Scientist: The target is a DUF1857-domain-containing protein from Eurotiomycetidae: MSTFNIAWIEAVNGANSHPRLSIDDLWQGCVLLARSPQLFTSAISACDIPPIASDRFTRTLHFHQGAVDKMEQEVTLVDRHKFECTTIGTGNRVTTMIFHGVSETPEDLYLSLEYSIPYGKVSLEGEEGEKFREMYRLKAKENLVTGLATMRDLKSQGKLA

The starting design is a 70-residue minibinder: MKIPLKFFETVFERVFDLAYRFNDDVTIHIEDSEEPGYFELGVERNEGMSLDDFEEFVELFYEILEVYAD

Predicted complex (target, then binder):
Amino acid sequence: MSTFNIAWIEAVNGANSHPRLSIDDLWQGCVLLARSPQLFTSAISACDIPPIASDRFTRTLHFHQGAVDKMEQEVTLVDRHKFECTTIGTGNRVTTMIFHGVSETPEDLYLSLEYSIPYGKVSLEGEEGEKFREMYRLKAKENLVTGLATMRDLKSQGKLA
Amino acid sequence: MKIPLKFFETVFERVFDLAYRFNDDVTIHIEDSEEPGYFELGVERNEGMSLDDFEEFVELFYEILEVYAD
Repeated sequence: MSTFNIAWIEAVNGANSHPRLSIDDLWQGCVLLARSPQLFTSAISACDIPPIASDRFTRTLHFHQGAVDKMEQEVTLVDRHKFECTTIGTGNRVTTMIFHGVSETPEDLYLSLEYSIPYGKVSLEGEEGEKFREMYRLKAKENLVTGLATMRDLKSQGKLA
Repeated sequence: MKIPLKFFETVFERVFDLAYRFNDDVTIHIEDSEEPGYFELGVERNEGMSLDDFEEFVELFYEILEVYAD
């Protein structure tokens, strides 16, 4: 089976990134994204998760009105390493991972985002396929940039670990 | 129907799920919008899909798009 894969990476603590995020701050942000994605995007109205704390669970995303107003995803958390979700049915997968930089300083951190989408959902040939790939690449960058900004805002409000 | 790019991911996730429910018997097309910062979607029936099923898909497809359309 063929999958379409696109990834992007961002520095967590770039020159204009304040407040700084420790790895524990960053991980708490990822846990919030996994458990409460509506905090990170207005496209999601609510998220139902089981009451039991777990590193593997199913979440239900609620969207605004219309067809397909709910979506179930399997979520896996690997402490301070990655957050992964896979949409039940389509198999579309989003993986977010934490990396350390070569300077070995505690704040030299990177966050990556990868989309893995099984073939057969759209036409991937020619110009249309290239546009589809470009849109997902730009979205990965946008999600990382805005997600990190949201995590910094939460830290400033005292809502991050 | 033009849709702001910021909704791209959510729109495609919902449209992909809808297509899955119809056995992926449709092809979704990304169409350029004349306005920057927007995109449009089209849909084409694949050969194996009945016209009745396609009509139902199109109705639900536009229900999704109307949530996000400008």

Where do they meet?

Colleague: The binder's first helix lies across target loops and strands, including Phe63 and Met71, and against a helical face bearing Phe132, Met135 and Lys139. Its first strand and second helix flank that contact. All structures and outcomes here are a model's predictions, plausible but untested by experiment.

Scientist: What does p.Tyr20Thr do in the binder's first helix?

Colleague: Predicted binding is about the same, so the start remains the current lead. Tyrosine rests against target Gly89, whereas threonine only grazes that loop, suggesting the ring adds little.

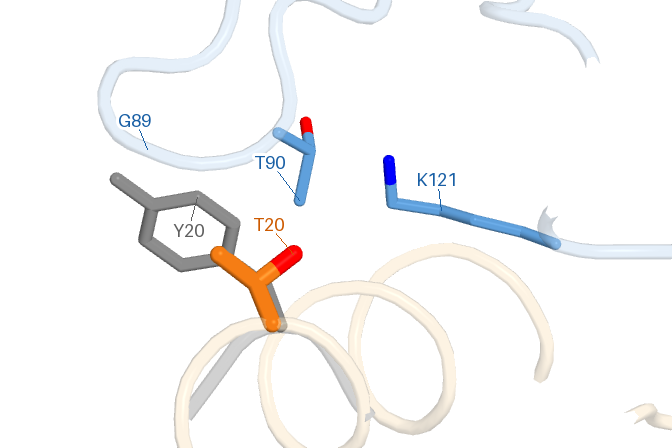
p.Tyr20Thr, old side chain gray and new orange, with target Gly89, Thr90 and Lys121 in blue. In every panel, a dashed line is a polar contact in that particular model; some don't hold up in repeat predictions, and the text doesn't count them.

Scientist: And p.Phe12Tyr, in the same helix?

Colleague: This variant is predicted to bind more weakly. Tyrosine makes fuller contact, with target Phe132 and Tyr136, but binder Phe8, Glu13 and Phe16 lose interactions. Accommodating the hydroxyl may disturb them.

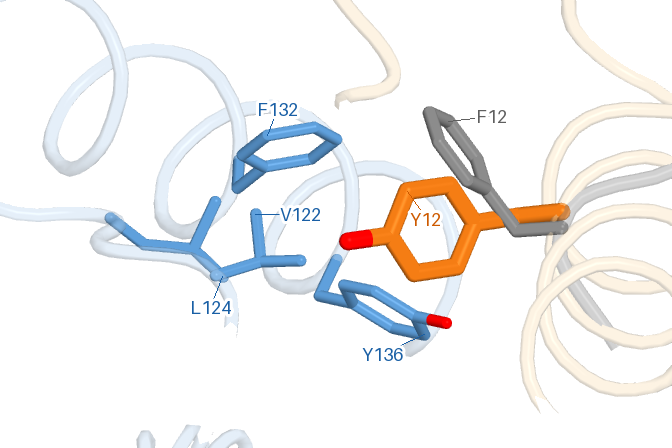
p.Phe12Tyr with target Val122, Leu124, Phe132 and Tyr136.

Scientist: What about p.Phe8Leu, p.Arg14Ala and p.Ile28Glu together?

Colleague: Binding is predicted to be far weaker, and the binder cannot be placed reliably. Its Phe8 had rested against target Met135, Tyr136 and Lys139, its Arg14 had hydrogen-bonded to the loop backbone around target Gln65, and its strand residue Ile28 was peripheral. No single substitution can be blamed.

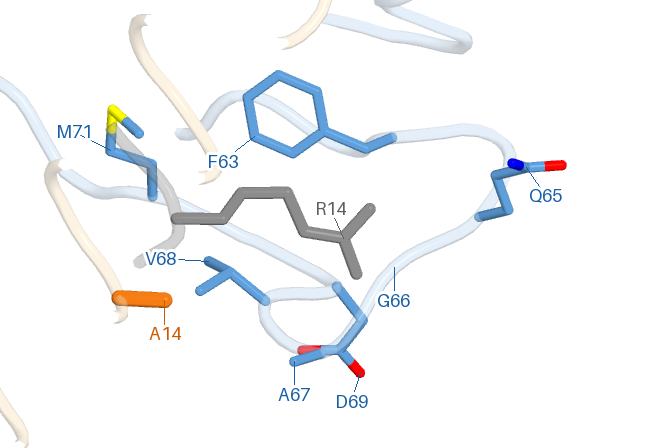
p.Arg14Ala with target Phe63, Gln65, Ala67 and Val68.

Scientist: How does p.Thr10Leu fare in the first helix?

Colleague: It is predicted to bind more weakly. Threonine touches target Ala43 and Phe63, while leucine keeps only Phe63. The binder shifts and loses hydrogen bonds to target Lys139 and Asn143, perhaps because leucine is too bulky.

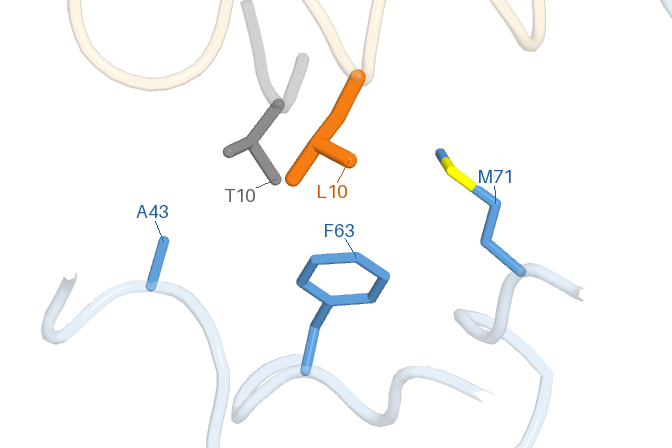
p.Thr10Leu with target Ala43, Phe63 and Met71.

Scientist: And p.Glu13Ala with p.Arg21Ala, further along?

Colleague: Weaker binding is predicted, with no dependable placement. Binder Glu13 had touched target Met71 and hydrogen-bonded to Thr87 and Asn92, while binder Arg21 lay against target Val68. Either truncation could matter.

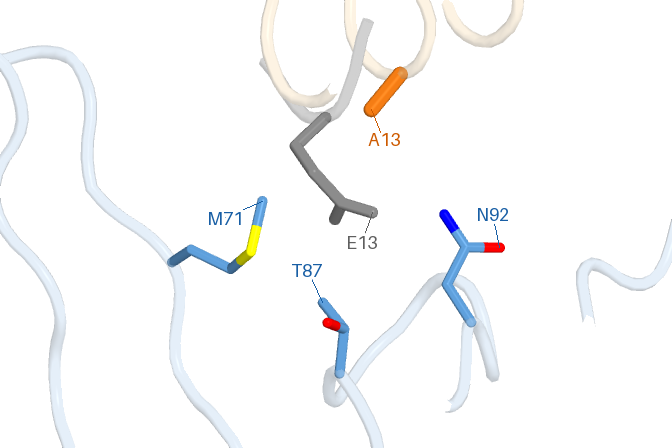
p.Glu13Ala with target Met71, Thr87 and Asn92.

Scientist: What comes of p.Leu5Phe, p.Glu13Asp and p.Asn46Asp?

Colleague: This variant is predicted to bind far more tightly and becomes the current lead. Where binder Leu5 only brushed target Met135, phenylalanine spans Met135, Leu138, Lys139 and Glu142. Binder Asp46, in a previously unengaged loop position, forms a salt bridge with target Lys121. Binder Asp13 keeps target Met71 but loses the glutamate's hydrogen bonds. Added burial and charge pairing may both help, though their shares are unresolved.

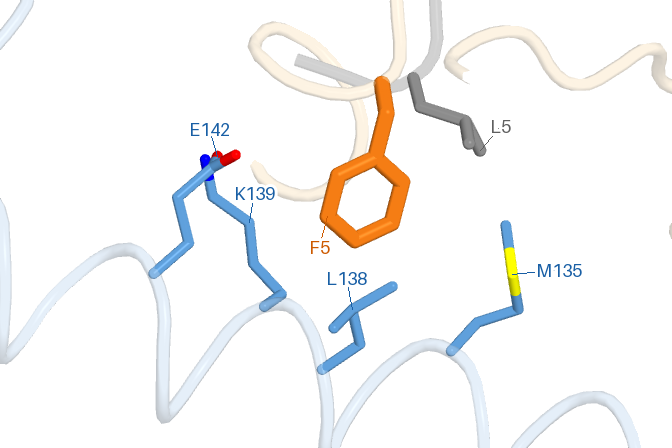
p.Leu5Phe with target Met135, Leu138, Lys139 and Glu142.

Scientist: What about p.Glu9His in the first helix?

Colleague: The model has it binding more weakly. Histidine still lies against target Tyr115 and Lys139 but lacks the hydrogen bonds to Tyr115 and Asn143, which a carboxylate seems better suited to accept.

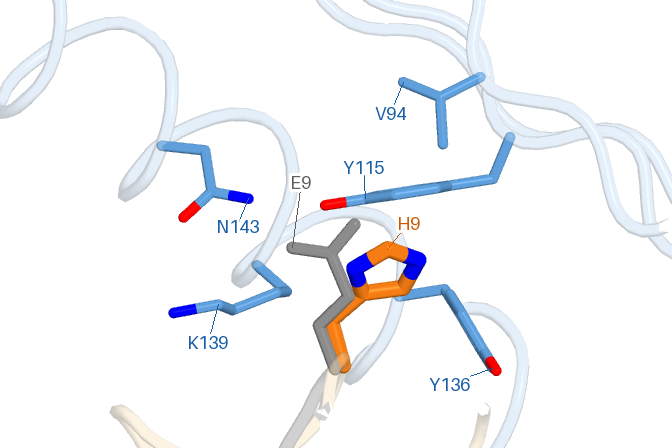
p.Glu9His with target Tyr115, Lys139 and Asn143.

Scientist: And p.Asp17Tyr, p.Ile30Tyr and p.Val67His?

Colleague: Predicted binding hardly moves, so none is kept. Binder Tyr17 adds target Thr90, Tyr30 on the strand adds a backbone hydrogen bond to target Glu128, and His67 on the second helix bonds to target Gln65's backbone. Contacts lost elsewhere with target Val68 and Met135 may offset these.

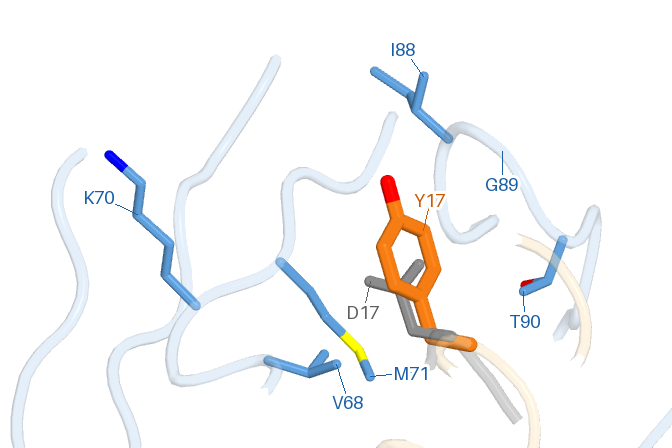
p.Asp17Tyr with target Val68, Met71 and Thr90.

Scientist: What does p.Phe12Met do?

Colleague: It is predicted to bind more tightly, giving a new current lead. Methionine retains target Phe132 and adds Tyr136. A flexible nonpolar chain may fit against those rings more easily than another ring does.

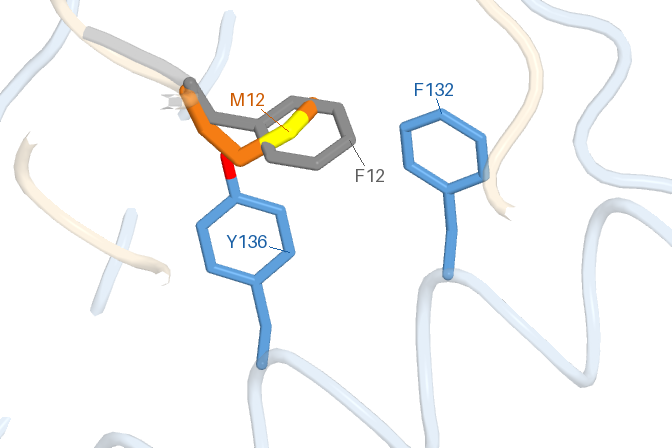
p.Phe12Met with target Phe132 and Tyr136.

Scientist: How about p.Ile28Asn with p.Asp46Gln?

Colleague: Expected binding is about level, and the current lead stays. The binder gives up its Ile28 contact with target Tyr119 and its salt bridge to target Lys121, so neither appears essential.

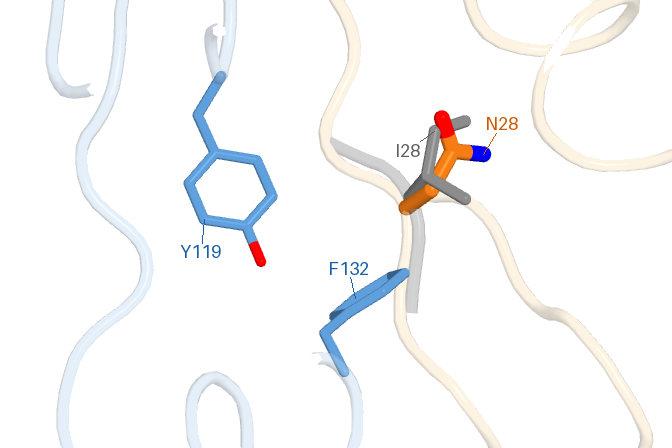
p.Ile28Asn with target Tyr119 and Phe132.

Scientist: And p.Val67Ser in the second helix?

Colleague: It makes little predicted difference and is not kept. Valine's packing against target Gln65 becomes a hydrogen bond to that residue's backbone, apparently an even trade.

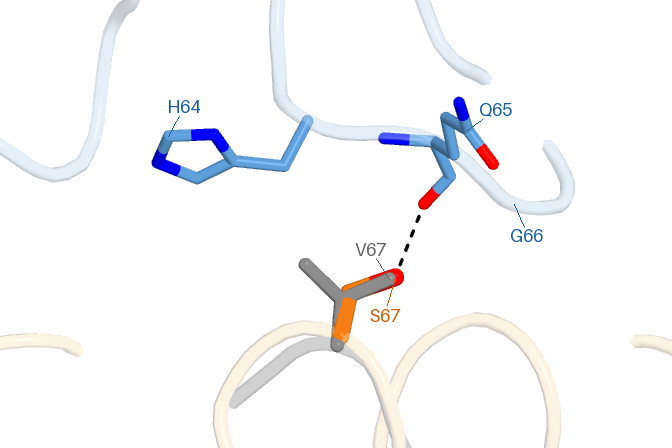
p.Val67Ser with target His64, Gln65 and Gly66.

Scientist: What about p.Val67Phe?

Colleague: It is predicted to bind about as tightly, so valine stays. The ring leans on target His64 instead of Gln65. This position seems tolerant of both size and polarity.

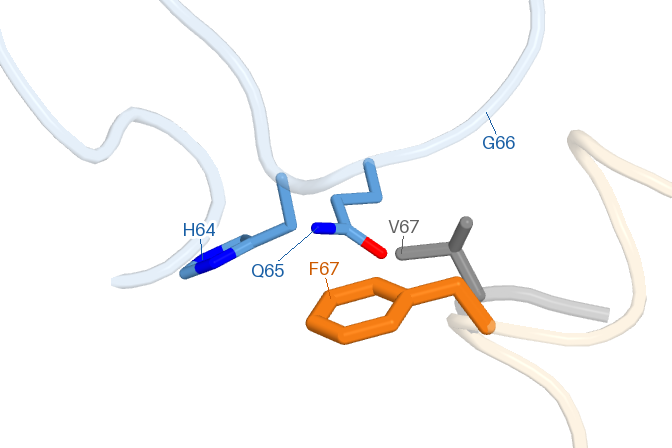
p.Val67Phe with target His64, Gln65 and Gly66.

Scientist: What happens with p.Asp24Val, in a binder loop?

Colleague: The prediction is weaker binding. The binder shifts, losing first-helix contacts with target Ala43, Phe63 and Lys139 while gaining others. Both side chains merely skim target Lys121, so local contacts do not explain the result.

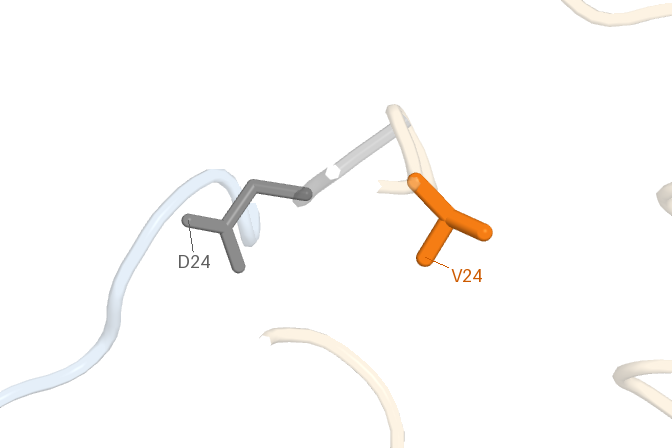
p.Asp24Val, with the old binder laid onto the new pose.

Scientist: And p.Ile64Thr in the second helix?

Colleague: That variant is expected to bind more weakly. Isoleucine covers target Ala67 and Val68, while threonine makes no lasting contact. Binder Arg14 also loses its bonds to target Gln65 and Ala67, so the larger hydrophobe may steady this loop.

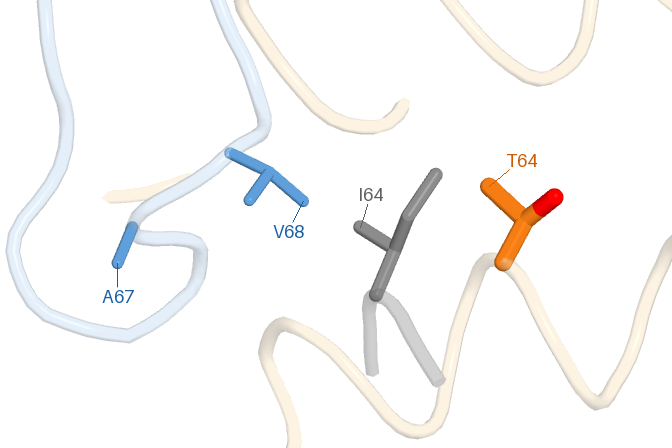
p.Ile64Thr with target Ala67 and Val68.

Scientist: How do p.Asp13Ile, p.Arg14His and p.Phe16Gly fare?

Colleague: The variant is predicted to bind far more weakly. Binder Ile13 still meets target Met71, but histidine lacks arginine's hydrogen bonds to the target loop, and glycine gives up the ring's contacts with target Ile117 and Tyr119. Glycine may also loosen the helix, but these effects cannot be separated.

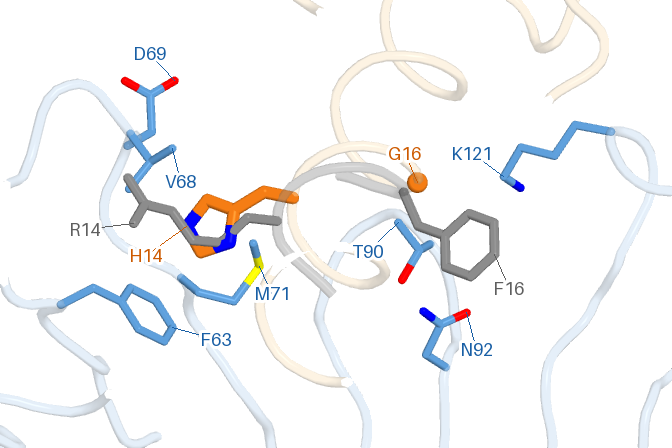
p.Arg14His and p.Phe16Gly with target Phe63, Val68, Thr90 and Lys121.

Scientist: What about p.Phe5Leu with p.Ile30Val?

Colleague: Modelled binding is weaker. Binder Leu5 no longer reaches target Lys139 or Glu142, and binder Val30 loses target Met135, despite gaining a backbone bond to Glu128. Thinner coverage of the target helix is a plausible cause.

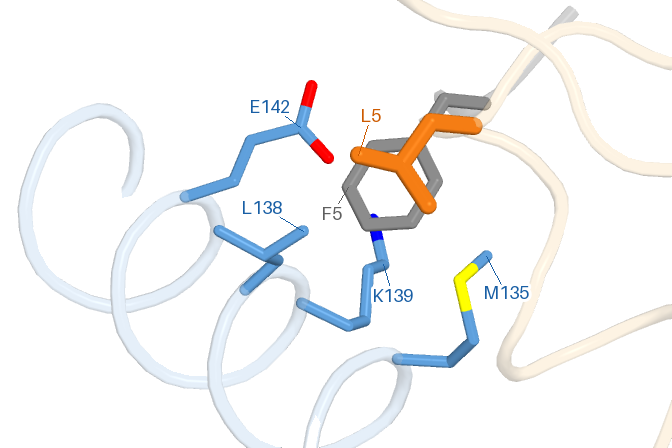
p.Phe5Leu with target Met135, Leu138, Lys139 and Glu142.

Scientist: And p.Met12Leu with p.His29Asn?

Colleague: Predicted binding is essentially unchanged, and neither is kept. Leucine holds target Tyr136 but releases Phe132, which binder Phe16 picks up. On the binder's strand, Asn29 touches target Glu128 without histidine's hydrogen bond.

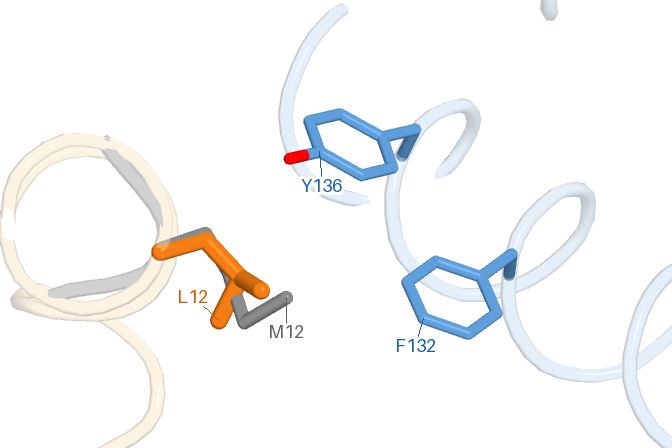
p.Met12Leu with target Phe132 and Tyr136.

Scientist: What do p.Glu9Asp and p.Asp17Val do?

Colleague: This variant is predicted to bind more tightly and becomes the current lead. Binder Asp9 preserves the hydrogen bonds to target Tyr115 and Asn143, while binder Val17 keeps target Met71 and trades Val68 for Thr90. Binder Arg14 swaps its backbone bonds for a salt bridge with target Asp69. The shorter acid or the nonpolar valine could be responsible.

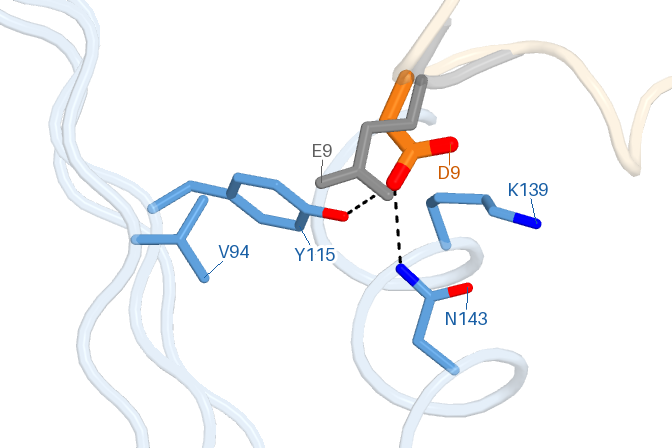
p.Glu9Asp with target Val94, Tyr115, Lys139 and Asn143.

Scientist: Which design is best overall?

Colleague: That one, predicted to bind far more tightly than the start. It carries p.Leu5Phe, p.Glu9Asp, p.Phe12Met, p.Glu13Asp, p.Asp17Val and p.Asn46Asp: MKIPFKFFDTVMDRVFVLAYRFNDDVTIHIEDSEEPGYFELGVERDEGMSLDDFEEFVELFYEILEVYAD

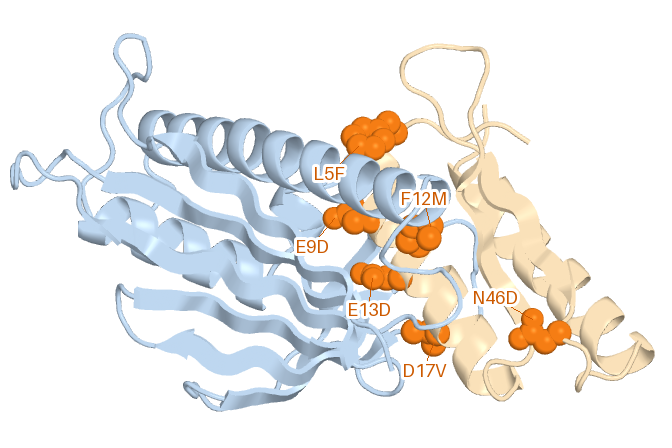
The final complex, target pale blue and binder pale orange, with side chains that differ from the start as orange spheres.

Scientist: So what does this target want from a binder?

Colleague: The predictions favor an interface carried by the binder's first helix. That means a carboxylate at position 9 for target Tyr115 and Asn143, a small residue such as threonine at 10, and methionine, or perhaps leucine, at 12 beside target Tyr136. With less certainty, since they were changed in groups, they favor binder phenylalanines at 5, 8 and 16 to cover nonpolar surface, an acid at 13, arginine at 14 and valine at 17. Binder Ile64 and a large hydrophobe at 30 support the flanks, while positions 20 and 67 look permissive.

They disfavor tyrosine at binder position 12, histidine at 9, leucine at 10, valine at 24 and threonine at 64. The largest predicted losses come in variants that replace binder Arg14 along with a nearby interface phenylalanine.